# Reading the interface between a minibinder and ribosomal protein uL13

The target is the archaeal large ribosomal subunit protein uL13: MAKQLVIDANNGVLGRIAARVAKHLLGGDSIVLVNAEKLVISGDPAVTAEKYLARRRVKNKANPEHSPKWPRRPDFLVRRVIRGMLPFYSRRGRNAFKNLRVYIGIPEEFANAKLMEFEQASANLLDSKKRCTVEQLCTRMGFRLEK

The starting design is a 94-residue minibinder: SELFEKYKDLDEDELEEKIKEIVKAEFKKGKKEAMKSLKKKYDELKEELPDDVKEELKEEAEFALFLLNIKDDPEALVMFGTNMLDTPIIKLKQ

A model of the two together, with the target as the first chain:
């Protein structure tokens, strides 16, 4: 039975949240993910950002037509992560992806929505002290939250 | 390829479950060895596809590899690995 779930991504581990969201999408649910910029990744944000930027520079410079624009916006990056967990080249995967909405912060239309959390995806379960948020990664990649 | 011939007749839900079991079994070897083995299987499947489709999948594979390098989450790695193998099988059936 199809449902719309509004998921609070705050303090969630990016990979675990994305995997659970992908499973719900494939099951026919619509997912609204809010606070996506607050998703957590393990690792040093400066090292992670430099590796990402180096890969983008090589692809854009050599062959822009063949070098897809990897996102610098937190919501687009998270959306792309979830896409990578869907069989996007099938009709089922493409239809599932259409039922995904990802937001930075909480947009006004969901301000009063009942937010769900995935307990098993909490960053409190991480052992590593080195971690960063999607926002921190994207900021190092040049993203600005203005305008 | 052997993987395609073995699983080409499964519907998408059955394929996902079978491929997920393969990917989980590979990750018991450790992250580095699992990724090497999965990449080899992916390359074999990919070579059966038209050149324009191979280039498209190359772009997606590069993004997936970046995500795996910045995520140390076993569940996410299994999901990405499953998609790595599902996608070319689905494309070959089309």

The site is mostly helical, mixing positive target residues such as Arg16, Arg80 and Arg83 with the greasier Tyr52, Trp70, Val81, Met85 and Tyr89. The binder meets it mainly through helix 4, helix 5 and the loop between them, with a little of helix 2.

All structures and outcomes here are computed predictions, and none comes from an experiment. Each candidate carries one substitution and is compared with the parent, the best design so far.

## Along binder helix 4

What happens when E60N replaces a glutamate in binder helix 4 with a shorter, neutral asparagine?

Result: Predicted binding is much weaker, so the parent stays. Binder Glu60 forms salt bridges with target Arg80 and Arg83 and rests against target Tyr89. The candidate cannot be placed reliably on the target, which suggests that this charge pairing helps anchor the binder.

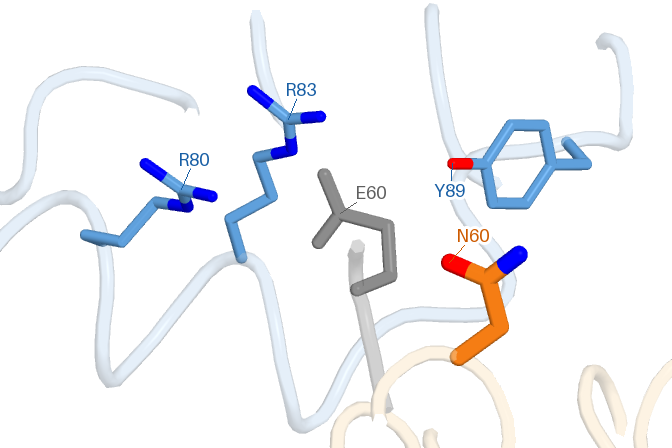
E60N laid onto the parent's pose, with the old side chain gray, the new one orange, and target Arg80, Arg83 and Tyr89 blue. Only one of the repeated predictions is pictured each time, with dashes for its possible hydrogen bonds; the discussion ignores those that don't recur across predictions.

How does L65Y, which puts an aromatic ring on the same helix, affect the design?

Result: It is predicted to be very damaging and is dropped. Binder Leu65 has no consistent target contact in this parent, and the tyrosine version has no dependable binding position. The contacts do not explain the loss.

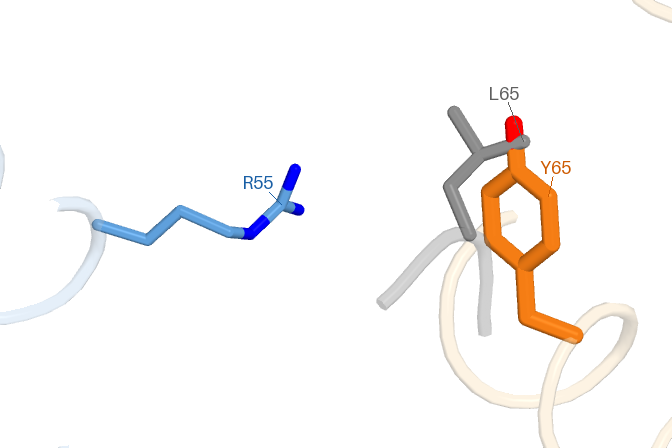
L65Y laid onto the parent's pose, with target Arg55.

## Around the target's Tyr89

What does D86M, an exchange of aspartate for methionine in binder helix 5, do?

Result: The modelled interaction gets stronger, and this candidate becomes the parent. Binder Asp86 has no regular partner, whereas methionine lies against target Tyr89, probably because a flexible, nonpolar chain suits an aromatic ring. The pose also shifts, which may contribute. Binder Glu16 now touches and hydrogen-bonds to that tyrosine, binder Thr87 and Lys91 leave it, and binder Ala76 meets target Met85.

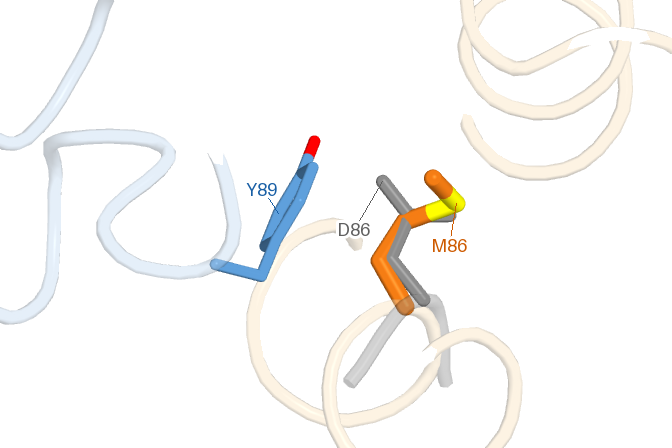
D86M beside target Tyr89, with the old binder laid onto the new pose.

One turn back along the helix, what follows when N83H introduces a histidine?

Result: The candidate scores below the parent and is set aside. Binder Asn83 hydrogen-bonds to the backbone of target Gly84, Met85 and Leu86. Histidine keeps only the Met85 bond, while pressing against target Met85, Leu86, Pro87 and Tyr89. The extra packing apparently cannot replace the small amide's well-placed hydrogen bonds.

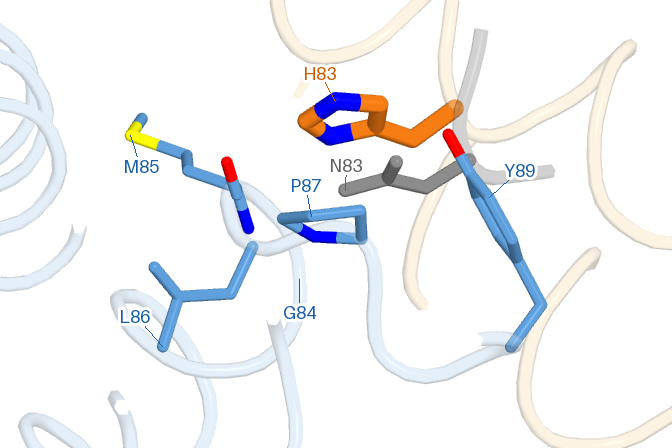
N83H with target Gly84, Met85, Leu86, Pro87 and Tyr89.

What is the effect of E12G, which removes a side chain from binder helix 2?

Result: Predicted binding is about the same, and the parent is kept. Binder Glu12 only grazes target Tyr89 and Ser90, and glycine makes no lasting contact. Binder Glu16 also stops packing against the tyrosine, at no evident cost.

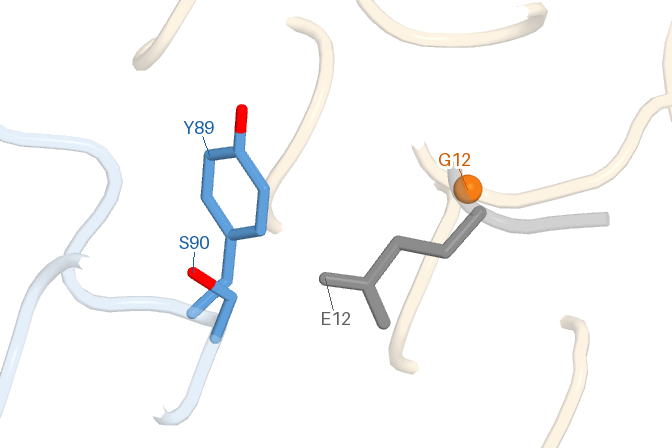
E12G near target Tyr89 and Ser90.

And E12N, which puts a neutral amide there?

Result: It is predicted to be tolerated, with no gain to carry forward. Asparagine also finds no steady partner, suggesting that this position contributes little. Elsewhere, binder Glu59 reaches target Lys69, and binder Lys71 loses touch with target Met85.

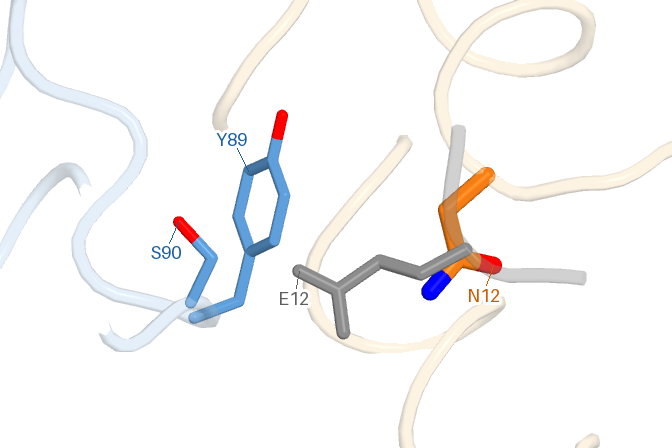
E12N near target Tyr89 and Ser90.

## The face around the target's Trp70 and Met85

How does the design fare when F80I trades a ring in binder helix 5 for a smaller, branched side chain?

Result: Predicted binding is much stronger, making this the new parent. Binder Phe80 touches target Val81, Gly84 and Met85, while isoleucine keeps only Met85. Binder Phe63 now reaches target Val81, though binder Asn83 loses its hydrogen bond to target Met85. A compact hydrophobic residue may let the surrounding surfaces fit better, even though it touches less itself.

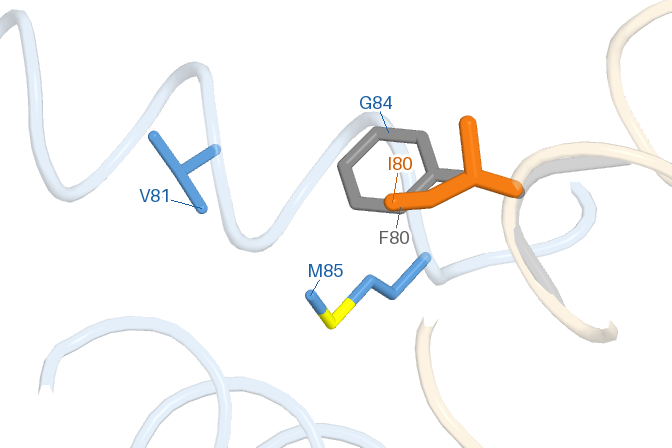
F80I with target Val81, Gly84 and Met85.

What if F66D replaces a ring in binder helix 4 with a negative charge?

Result: The modelled interaction gets weaker, so phenylalanine stays. Binder Phe66 lies against target Lys51, Tyr52 and Trp70. Aspartate still touches the aromatic pair, hydrogen-bonds to Trp70 and forms a salt bridge with target Arg55. However, binder Glu59 and Glu62 lose their own bonds to that tryptophan and arginine, respectively. The substitution seems to reshuffle polar contacts while giving up a broad nonpolar surface.

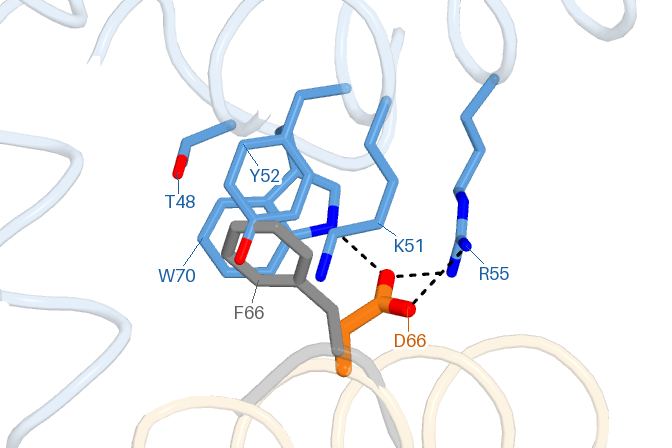
F66D with target Thr48, Lys51, Tyr52, Arg55 and Trp70.

What comes of I70M, a longer side chain at the end of binder helix 4?

Result: The candidate scores about level with the parent and is not adopted. Binder Ile70 just brushes target Ile41, and methionine settles against it more fully. A closer contact need not improve the prediction.

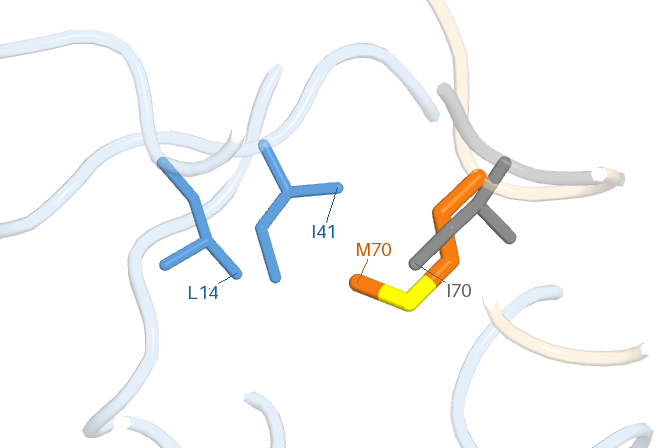
I70M with target Leu14 and Ile41.

How does the interface respond to F63K, a lysine in place of a ring on the same helix?

Result: This is predicted to weaken binding greatly, and the parent stands. Binder Phe63 nestles among target Trp70, Leu77, Arg80 and Val81. Lysine loses the leucine and valine and brings its positive charge close to the arginine, while binder Glu59 loses its hydrogen bond to target Trp70. Lost packing and charge repulsion probably both contribute.

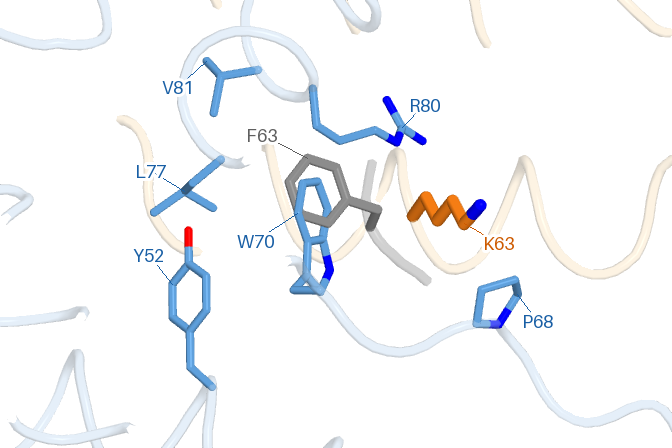
F63K with target residues including Trp70, Leu77, Arg80 and Val81.

Back at binder position 80, what does I80N, a polar residue of similar size, do?

Result: Predicted binding is weaker, and isoleucine is retained. Binder Ile80 rests on target Met85, whereas asparagine merely skims target Gly84. Binder Lys71 and Asn83 regain contacts with that methionine, but binder Phe63 loses target Val81. Being smaller than phenylalanine appears insufficient, as nonpolar character seems to matter too.

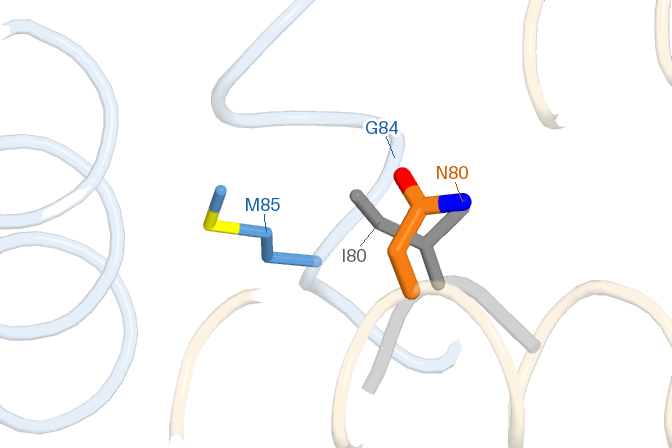
I80N with target Gly84 and Met85.

What happens next door when M79W installs a tryptophan?

Result: The candidate scores far below the parent and is discarded. Binder Met79 spans target Ala19 and Met85, but tryptophan keeps only the latter. Binder Asn69 gains target Lys51, yet binder Glu16, Glu62 and Glu75 lose contacts with target Tyr89, Arg55 and Lys23, respectively. The rigid ring may fit poorly where methionine can bend, unsettling the wider interface.

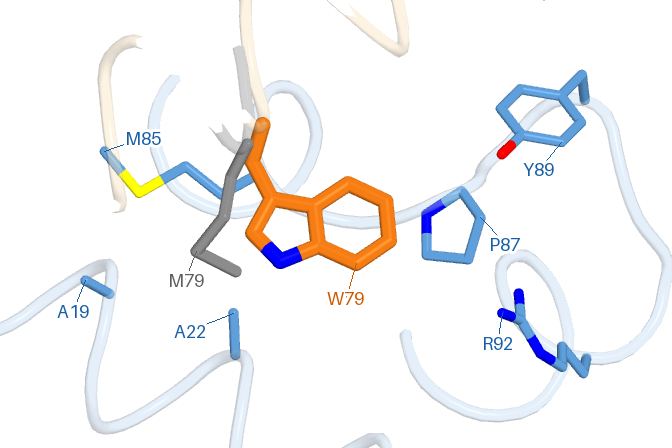
M79W with target residues including Ala19, Ala22 and Met85.

What about A76V, a modest enlargement in binder helix 5?

Result: It is predicted to be damaging, so alanine remains. Both side chains touch target Met85. With valine, binder Met79 loses target Ala19 and binder Glu75 no longer packs against target Lys23, although binder Glu62 gains target Trp70. The branched side chain may nudge helix 5 away from the target.

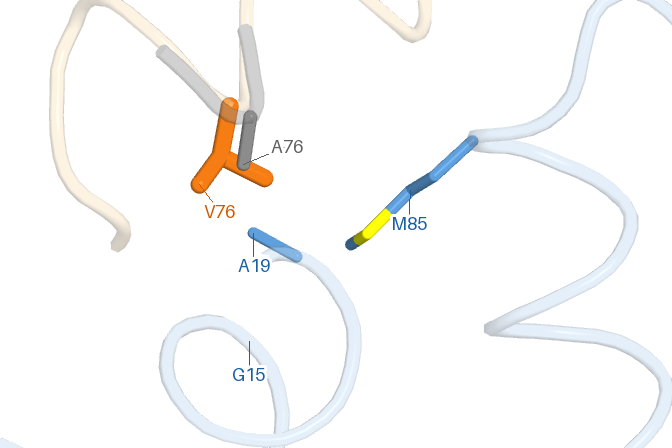
A76V with target Gly15, Ala19 and Met85.

## The binder's loop and its flanking helices

What changes when K71F puts phenylalanine in the loop between binder helices 4 and 5?

Result: The substitution is predicted to strengthen binding and joins the parent. Binder Lys71 rests only on target Gly15, while phenylalanine also reaches target Leu14, Val81 and Met85. The ring plausibly covers a nonpolar patch that suits a charged residue less well. Among other adjustments, binder Leu65 meets target Tyr52, binder Glu59 pairs with target Arg56, and binder Glu62 loses its salt bridge to target Arg55.

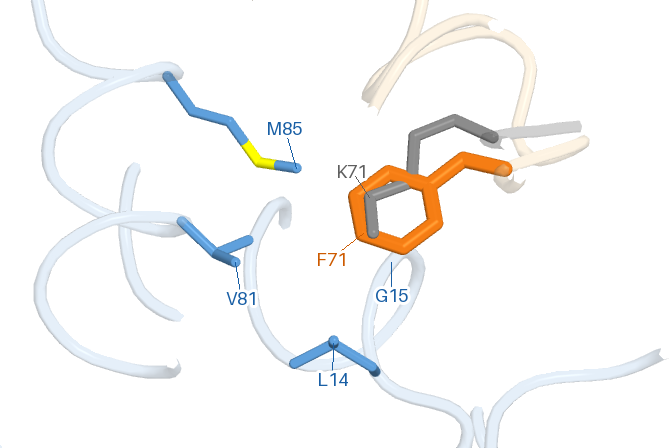
K71F with target Leu14, Gly15, Val81 and Met85.

How does E75D, which shortens an acidic side chain in binder helix 5, compare?

Result: The modelled interaction is essentially unchanged, and the parent is kept. Like binder Glu75, aspartate forms a salt bridge with target Lys23, and it also lies against that lysine. Either length seems able to supply the charge.

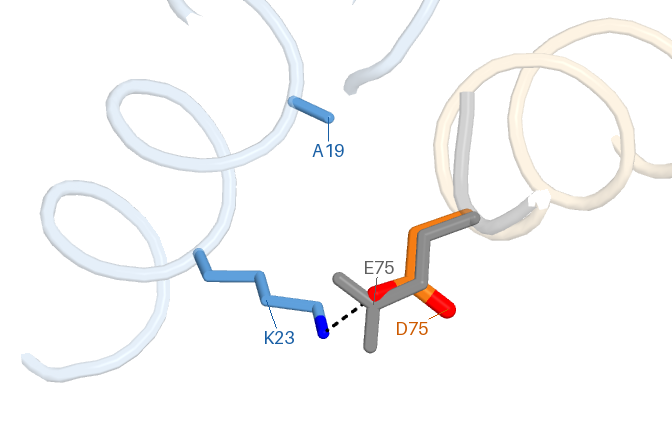
E75D with target Ala19 and Lys23.

What does L65K, a positive charge in binder helix 4, bring?

Result: Predicted binding stays about the same, so leucine remains. Lysine leans on target Tyr52 as binder Leu65 does, presumably through its hydrocarbon stem, and binder Asn69 gains a hydrogen bond to that tyrosine. The contrast with L65Y may reflect side-chain shape, but the two candidates have different parents.

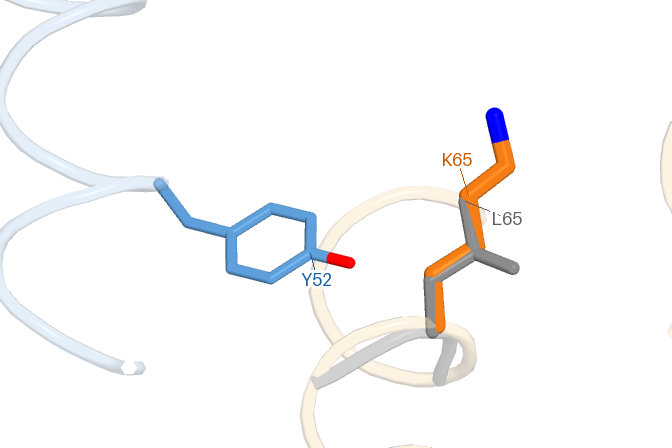
L65K beside target Tyr52.

## The interface as a whole

The best design carries D86M, F80I and K71F, and its predicted binding is much stronger than that of the starting design.

Its sequence is: SELFEKYKDLDEDELEEKIKEIVKAEFKKGKKEAMKSLKKKYDELKEELPDDVKEELKEEAEFALFLLNIFDDPEALVMIGTNMLMTPIIKLKQ

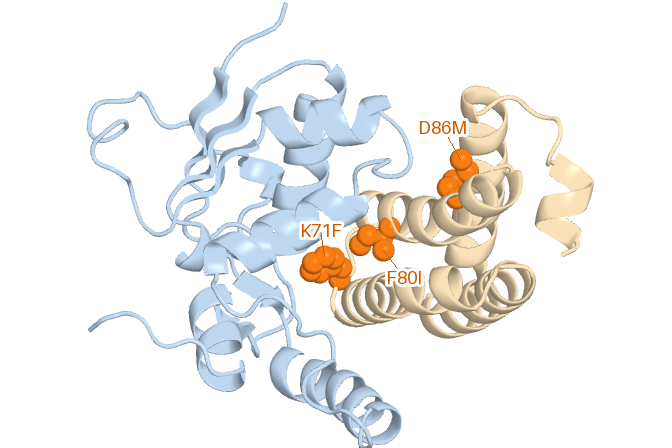
The final complex, with the target pale blue, the binder pale orange, and side chains that differ from the start as orange spheres.

The predictions favor a closely fitted hydrophobic center. Binder Phe63 and Phe66 supply rings against target Trp70, binder Phe71 covers the patch of target Leu14, Gly15, Val81 and Met85, and binder Met86 meets target Tyr89. Facing target Met85, size appears to matter: the preferred binder residues are a small Ala76, a flexible Met79 and a compact, nonpolar Ile80.

Around that center, they favor an acidic binder Glu60 paired with target Arg83, and the amide of binder Asn83 bonded to the backbone of target Gly84 and Leu86. There is latitude at binder position 12, and for conservative substitutions at 70 and 75.

In the binder, the predictions argue against extra bulk at 76 or 79, phenylalanine or asparagine at 80, histidine at 83 and tyrosine at 65. They also disfavor giving up the glutamate at 60 or trading the rings at 63 and 66 for charged side chains.